Fitting a minibinder to a Citrobacter LuxR-type protein

How does a small protein cover a greasy patch while accommodating the polar groups around it? That is the problem posed by this site on the HTH luxR-type domain-containing protein from Citrobacter, where helices rich in aromatic and aliphatic side chains lie beside loops bearing charges.

Target sequence: MHIFSYDQYFITGLQQILFFTGLDNSPDIVVFDPGGGTVYITNRAECLRAGSSDTLTHFTQIRCYSLTRNAPLTDYFHVLDQIKLNKRIPLHTRSLSKRERVIIEYYLAGLGKRAIARTMLLSEGAVSNSQLRALRKMNMKNIPLFLQVMRNWCAFRAKYTCECNITFLS

Starting 70-residue minibinder: MKTPEELYEEAKKNPLSLIAGLGMVLNYGFDSEEETKEYLKFFLEKYREEEGEDFSDEEIDELVDELAKN

Backbone model:
């Protein structure tokens, strides 16, 4: 099991709880805890299948279960059991439109709403509407939270690749 | 040295998570297994009371014993 988290306490706690239950012994399980209150759980095969050169594409295309970090332990056990049984893992996001993706990519590049609106020849209101739809499709509360999640997701992908000597393929 | 109550209140400063809270206790670096068990048991009992988990006393004692072995 590979557990990636910004929170060492979460790593320690999850490892010990799952060791007790015997659910920790699958090397194929991958856990991402990037912040924002959601934990993403998948397997190695889905990580490789959804692999790409960019973090946003990987995040939006990966099949994974998503749980609130404060979900009951039984929800965690259920998800891990579904993965261990090779059940089909759902998509955790809905597809972004072309406009929505471009706006999100500009935020990832460090632009603010006003600069995005100017660059795309849109009103700030139109940018706001498109970003709200994109955030909803990705189950994200706001742009600052999404950017934090993407920074951590990028770091986790790099760490996973290094630890497993694997290059992500799209 | 923080008391059990102080550690529990520290865990609540972030979004409360049972998993992360138990990890905090396990990482605290107690001198004895008995002290670790005391803090784990307090955490689980307090979490059950506040969050409405239906852990039995026997389930708590079992989890405490297994977690403290590491």
């Amino acid at each position: 099991m590979h557990i990636f988290s910004y929170d060492q306490y979460f790593i320690t706690g999850l490892q010990q709880i799952l060791f007790f239950t015997g659910l920790d012994n699958s090397p194929d399980i991958v856990v991402f805890d990037p912040g924002g209150g959601t934990v993403y759980i998948t397997n190695r095969a889905e990580c490789l299948r959804a692999g790409s050169s960019d973090t946003l594409t990987h995040f939006t295309q990966i099949r994974c279960y998503s749980l609130t970090r404060n979900a009951p332990l039984t929800d965690y056990f259920h998800v891990l059991d579904q993965i261990k049984l090779n059940k089909r893992i759902p998509l955790h996001t809905r597809s972004l439109s072309k406009r929505e993706r471009v706006i999100i990519e500009y935020y990832l590049a460090g632009l603010g709403k006003r600069a995005i609106a100017r660059t795309m020849l849109l009103s700030e209101g139109a940018v706001s509407n498109s970003q709200l739809r994109a955030l909803r499709k990705m189950n994200m509360k706001n742009i600052p939270l999404f950017l934090q999640v993407m920074r951590n997701w990028c770091a986790f992908r790099a760490k996973y690749t290094c630890e497993c000597n694997i290059t992500f393929l799209s | 040295m923080k008391t059990p109550e102080e550690l529990y209140e520290e865990a609540k400063k972030n979004p409360l998570s049972l998993i992360a809270g138990l990890g905090m206790v396990l990482n605290y670096g107690f001198d004895s297994e008995e002290e670790t068990k005391e803090y784990l048991k307090f955490f689980l009992e307090k979490y059950r009371e506040e969050e409405g988990e239906d852990f039995s006393d026997e389930e708590i004692d079992e989890l405490v014993d297994e977690l403290a072995k590491n």

Every structure here is predicted, and every verdict on binding is computed from the modelled interface rather than measured.

In the starting model, binder helix 2 sets I19 among target F10, G13, L14, I17, L73 and Y76, while binder A20, M24 and N27 lie against target Y9. Binder helix 4 meets target Q16 and F20. Each candidate mutates the reference, meaning the best binder so far, and its mutations carry forward only if it becomes the new reference.

1. Problem: Is E53Q tolerated without loss of predicted affinity? Solution: Yes, with predicted affinity about unchanged. The binder's loop glutamate only grazes target P72, whereas glutamine rests against it. Removing the charge may ease the approach to the nonpolar proline ring, but the starting design remains the reference.

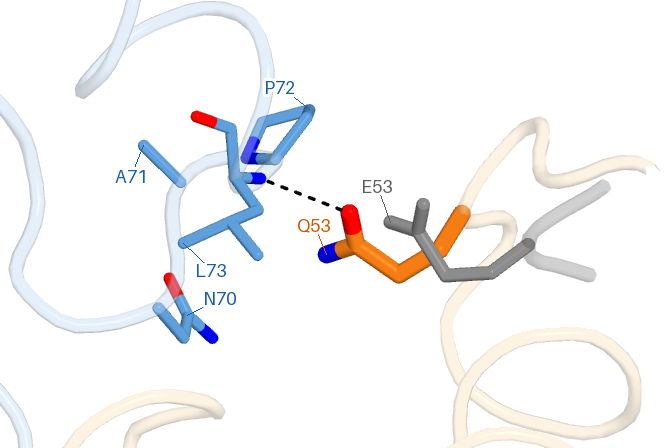
E53Q beside target N70, A71, P72 and L73, with the old side chain gray, the new one orange and target residues blue. These views use one predicted model apiece and draw its polar contacts as dashes; a bond that most other predictions lack is treated as absent in the text.

2. Problem: Is F55M neutral as far as modelled binding goes? Solution: Yes, it is predicted to be neutral. Both side chains brush target L73 from a binder loop, suggesting that a flexible hydrophobic group can replace the ring. Binder I19 loses contact with target I17, at no evident cost.

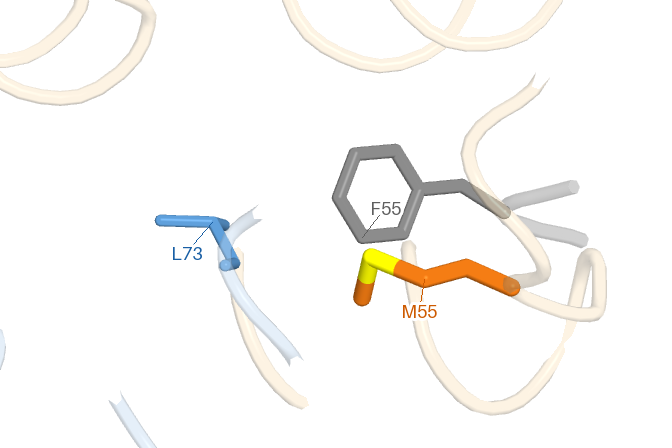
F55M near target L73.

3. Problem: Does L16R leave predicted binding intact? Solution: Yes, essentially untouched. Leucine in this binder loop skims target N70, and arginine skims both R69 and N70. Such glancing contact may explain why a new positive charge matters so little, even near a target arginine.

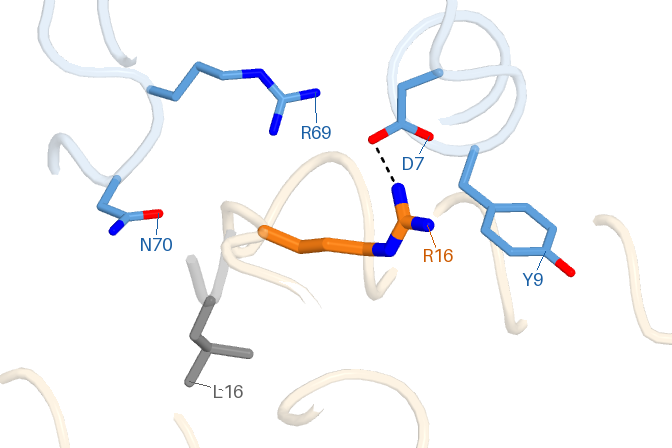
L16R with target D7, Y9, R69 and N70.

4. Problem: Would you expect A20W to make the binder stick better? Solution: No, predicted binding is far worse. Alanine on helix 2 fits against target Y9 and F10, while the tryptophan variant cannot be placed reliably. A double ring probably overfills a space that suits a methyl group.

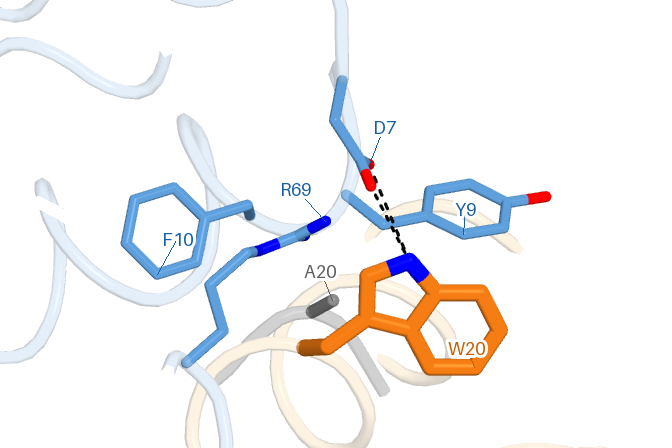
A20W with target D7, Y9, F10 and R69.

5. Problem: Which word fits the predicted binding of I19A+Y47F, stronger or weaker? Solution: Weaker, by far. In the reference, binder I19 fills the hydrophobic pocket, and Y47 on helix 3 hydrogen-bonds to target N70. The candidate has no trustworthy bound arrangement. Lost nonpolar bulk, the missing hydroxyl or both could be responsible.

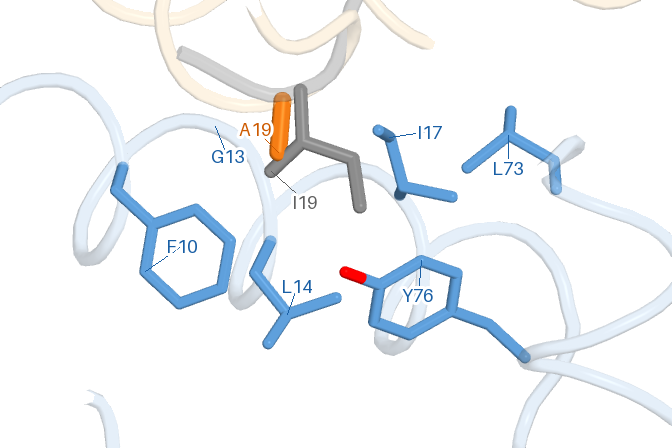
I19A among target F10, G13, L14, I17, L73 and Y76.

6. Problem: How does S17W compare with the reference? Solution: It is predicted to underperform badly. The binder's loop serine lies against target R69 and hydrogen-bonds to its backbone. With tryptophan, no dependable complex emerges, plausibly because the bulky ring cannot reproduce that close polar fit.

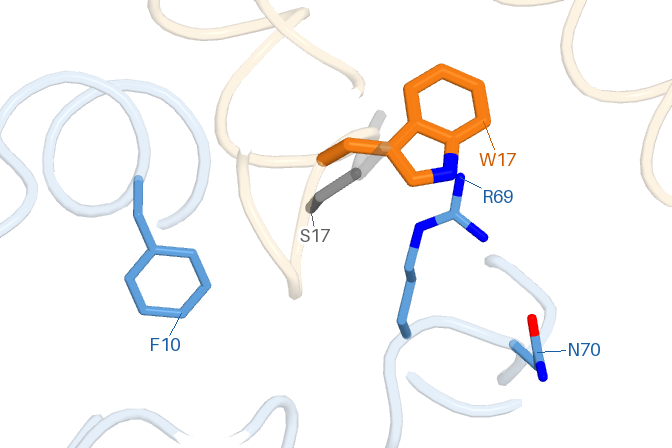
S17W near target F10, R69 and N70.

7. Problem: Is E53M tolerated without loss of modelled affinity? Solution: No, predicted affinity falls. The loop glutamate has only slight contact with target P72, yet methionine leaves the binder's placement uncertain. Charge removal alone is an unlikely cause, since glutamine is tolerated, and the contacts offer no explanation.

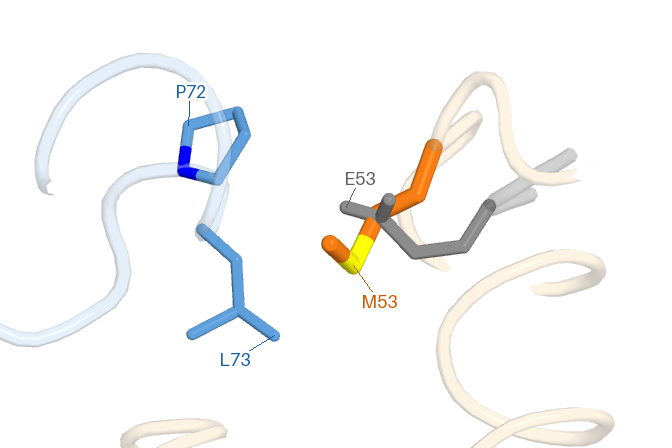
E53M beside target P72 and L73.

8. Problem: Is Y47Q+F55V a neutral change? Solution: No, it is predicted to be detrimental. Binder position 47 gives up its hydrogen bond to target N70, position 55 its light touch on target L73, and I19 its contact with target I17. The smaller side chains may fall short of the surface, though their effects cannot be separated.

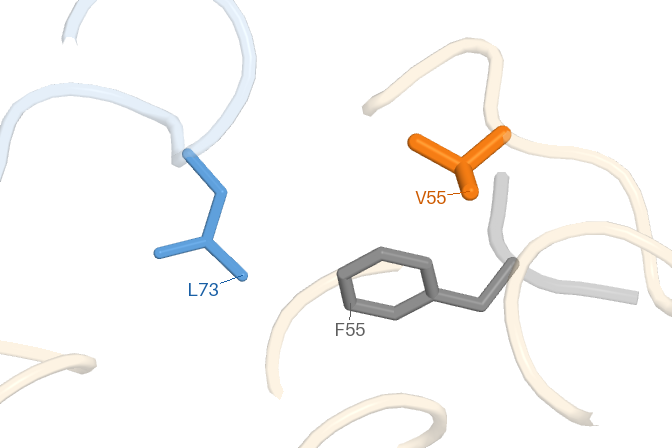
F55V near target L73.

9. Problem: Does N27S leave modelled binding intact? Solution: Yes, and predicted binding improves, making this the new reference. Asparagine on helix 2 contacts target Y9 and T12 and hydrogen-bonds to T12; serine keeps only Y9. Binder I19 also loses target I17. The contacts alone do not explain the gain, but burying an amide may cost more than its hydrogen bond repays.

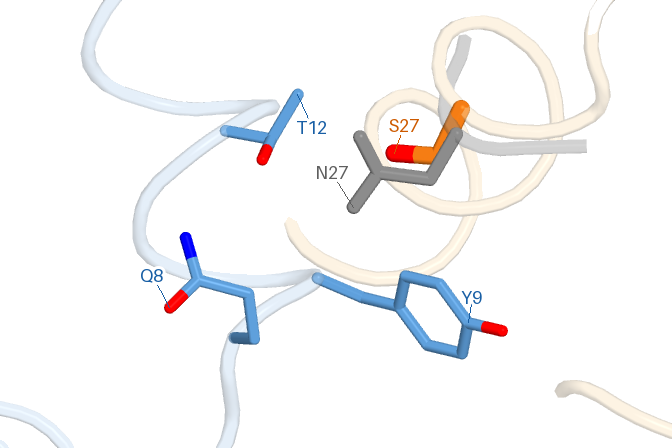
N27S with target Q8, Y9 and T12.

10. Problem: In your view, does G21M make the modelled binder stick better? Solution: Yes, predicted binding improves, and M21 joins S27 in the reference. Neither residue at this helix 2 position keeps contact with the target. Elsewhere, binder F55 settles against target L73, and binder L67 gains a backbone hydrogen bond to target Q16 while leaving target I17. Methionine favors helices more than glycine does, so the benefit may be indirect.

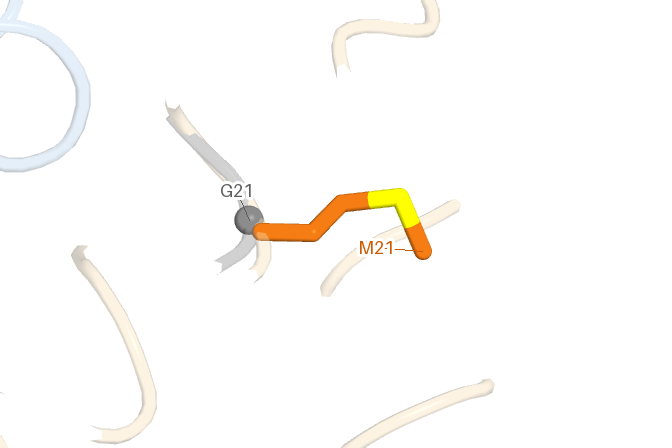
G21M, with no target residue close enough to be drawn.

11. Problem: Is predicted binding stronger or weaker with L26V? Solution: Weaker. Both residues meet target T12 and Q16 from helix 2. Binder L16 gains contact with target N70, and binder N70 with target F19, but binder L67 loses its backbone hydrogen bond to Q16. Valine, shorter and branched near the backbone, may support this region less well.

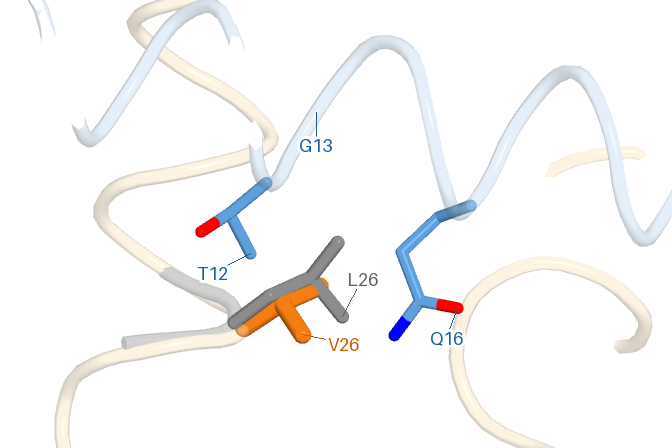
L26V with target T12, G13 and Q16.

12. Problem: How does F42Y+E62Y fare against the reference? Solution: It is predicted to outperform it, and both mutations carry forward. Binder position 42 on helix 3 has no lasting target contact before or after. Position 62 on helix 4 meets target F20 either way, and tyrosine plausibly suits that ring better than a carboxylate does. Still, neither mutation can be credited alone.

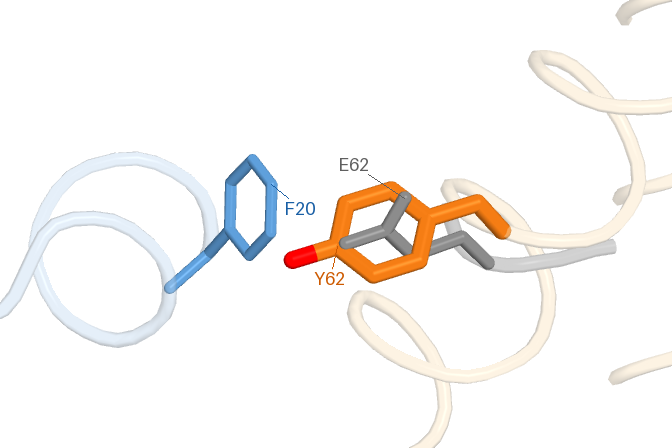
E62Y beside target F20.

13. Problem: Is A20S+S27N tolerated without loss of computed affinity? Solution: No, predicted affinity drops. Binder S20 keeps alanine's contacts with target Y9 and F10 and adds hydrogen bonds to target D7 and R69. Binder N27 regains its hydrogen bond to target T12, which binder L26 now touches too. These bonds may not repay the cost of stripping water from polar groups.

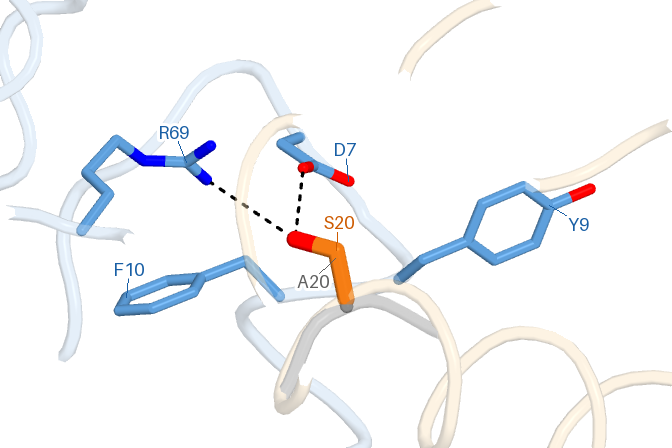
A20S with target D7, Y9, F10 and R69.

14. Problem: Is S27N+E51D neutral for predicted binding? Solution: No, it is strongly detrimental. Binder N27 keeps target Y9 and again hydrogen-bonds to T12, while position 51 on helix 3 has no stable target contact in either form. Binder L26 gains target T12, and binder E53 bonds to the backbone of target L73. These additions do not explain the loss, though aspartate's poor helix propensity might contribute.

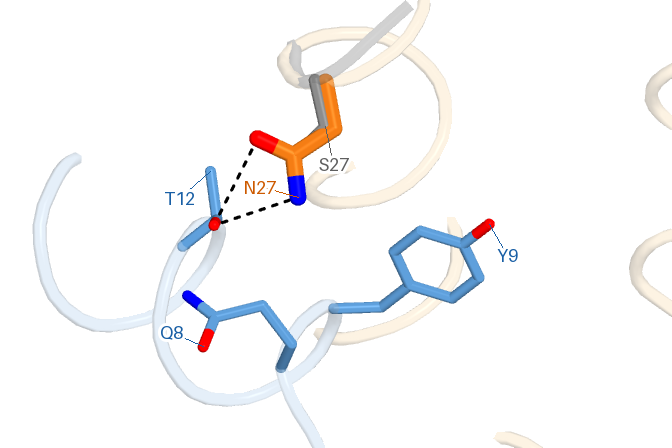
S27N with target Q8, Y9 and T12.

15. Problem: Does A20S alone leave predicted binding intact? Solution: Yes, essentially untouched, so the reference keeps alanine. Serine retains target Y9 and F10 and hydrogen-bonds to target D7, while binder L67 replaces Y62 against target F20. A small polar residue apparently fits, which points to S27N as the likelier liability in candidate 13.

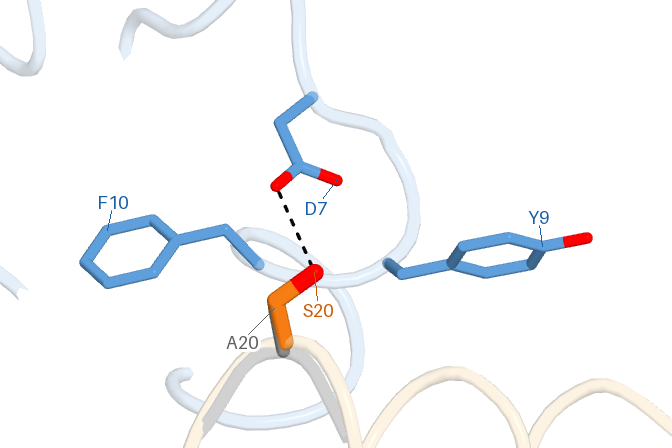
A20S beside target D7, Y9 and F10.

16. Problem: Would you expect K69A to tighten the binder's grip? Solution: No, predicted binding stays roughly where it is. This binder loop residue hydrogen-bonds to target Q16 through its backbone. Alanine does the same, so the lysine side chain seems dispensable.

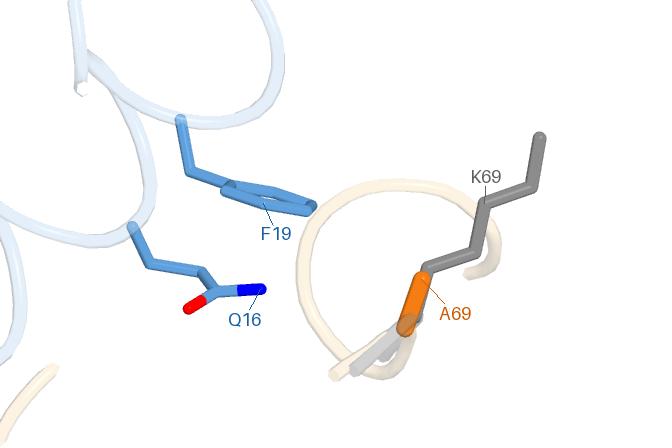
K69A near target Q16 and F19.

17. Problem: Stronger or weaker: which describes the modelled binding of S56T+Y62E? Solution: Weaker. Binder loop position 56 holds no persistent target contact as serine or threonine, while at 62 the return to glutamate loses target F20. This fits a useful aromatic pairing, although S56T may share the blame.

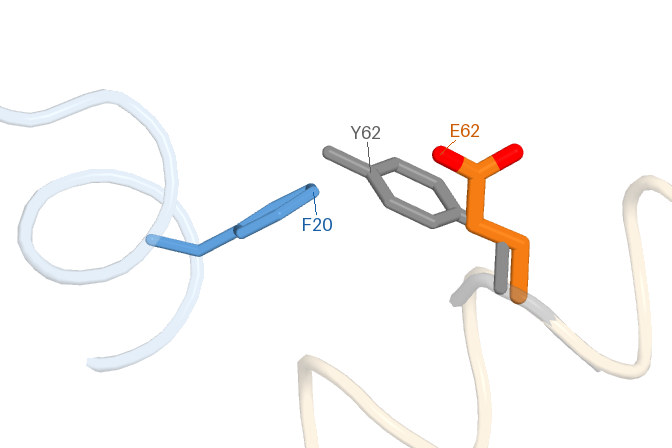
Y62E beside target F20.

18. Problem: How does I19F measure up to the reference? Solution: It is predicted to underperform by a wide margin. Phenylalanine contacts the same pocket residues as isoleucine. Binder P15 gains a backbone hydrogen bond to target R69 and binder L67 reaches target F20, but binder L67 and K69 lose their backbone bonds to target Q16. The larger, flat ring may fit the pocket only by shifting the binder.

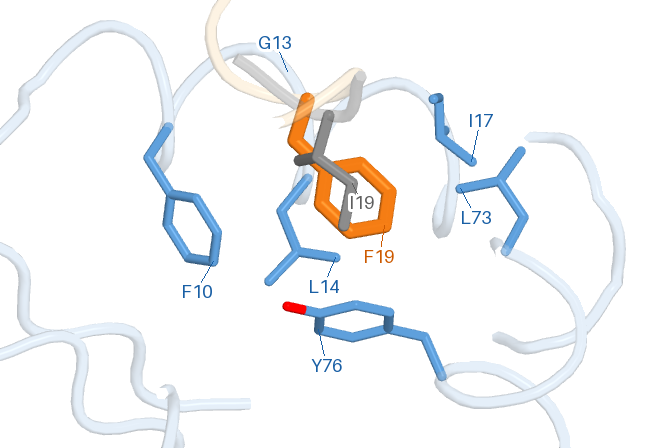
I19F among target F10, G13, L14, I17, L73 and Y76.

19. Problem: Is P15D+S27N tolerated without loss of predicted affinity? Solution: No, predicted affinity declines. Neither proline nor aspartate at binder loop position 15 steadily engages the target. Binder N27 recovers its hydrogen bond to target T12, and binder L16, S17 and L26 gain target Y9, N70 and T12, respectively. Asparagine again accompanies a loss, though removing proline could also loosen the loop.

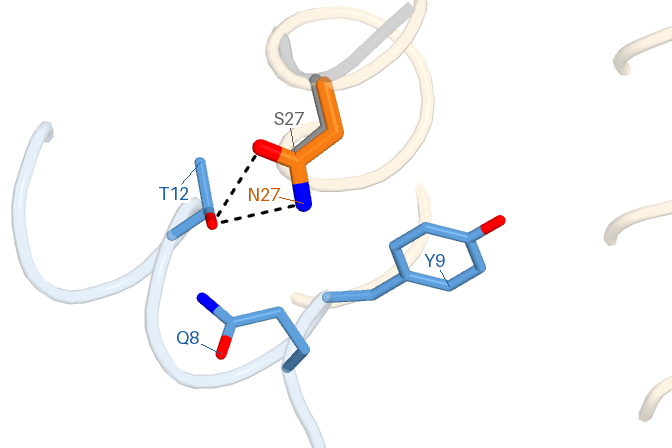
S27N near target Q8, Y9 and T12.

The best design overall is candidate 12, carrying G21M+N27S+F42Y+E62Y. It is predicted to bind far better than the start, with a confidently modelled interface.

Final sequence: MKTPEELYEEAKKNPLSLIAMLGMVLSYGFDSEEETKEYLKYFLEKYREEEGEDFSDEEIDYLVDELAKN

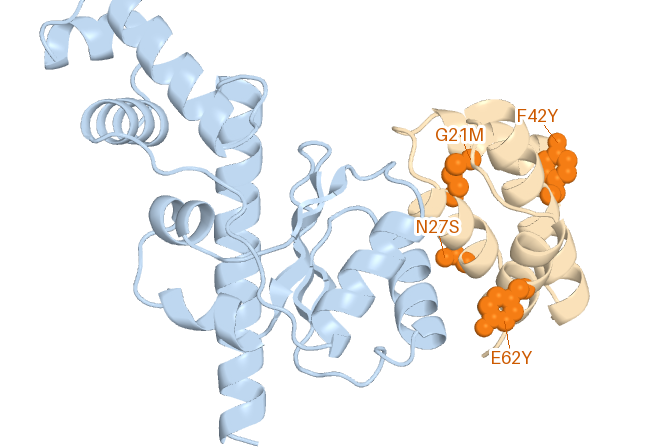
The whole final complex, with the target pale blue, the binder pale orange and side chains that differ from the start as orange spheres.

What, then, does this target want? The predictions favor a hydrophobic core presented by binder helix 2: isoleucine at 19 in the pocket, L18 against target L73, a small residue at 20 against target Y9 and F10, and M24 beside that same Y9. They prefer leucine to valine at 26, serine to asparagine at 27, and methionine to glycine at 21, which probably supports the interface from behind.

Around that core, the favored design covers target F20 with binder Y62, L63 and E66, although the gain with Y62 arrives together with Y42. It also offers target Q16 backbone hydrogen bonds from binder positions 67 and 69. The predictions discourage tryptophan at binder 17 or 20, phenylalanine at 19 and methionine at 53, and both candidates that replace Y47 fare poorly, each alongside another mutation. Above all, they favor side chains sized to their space, and extra hydrogen bonds alone are no sign of a better design.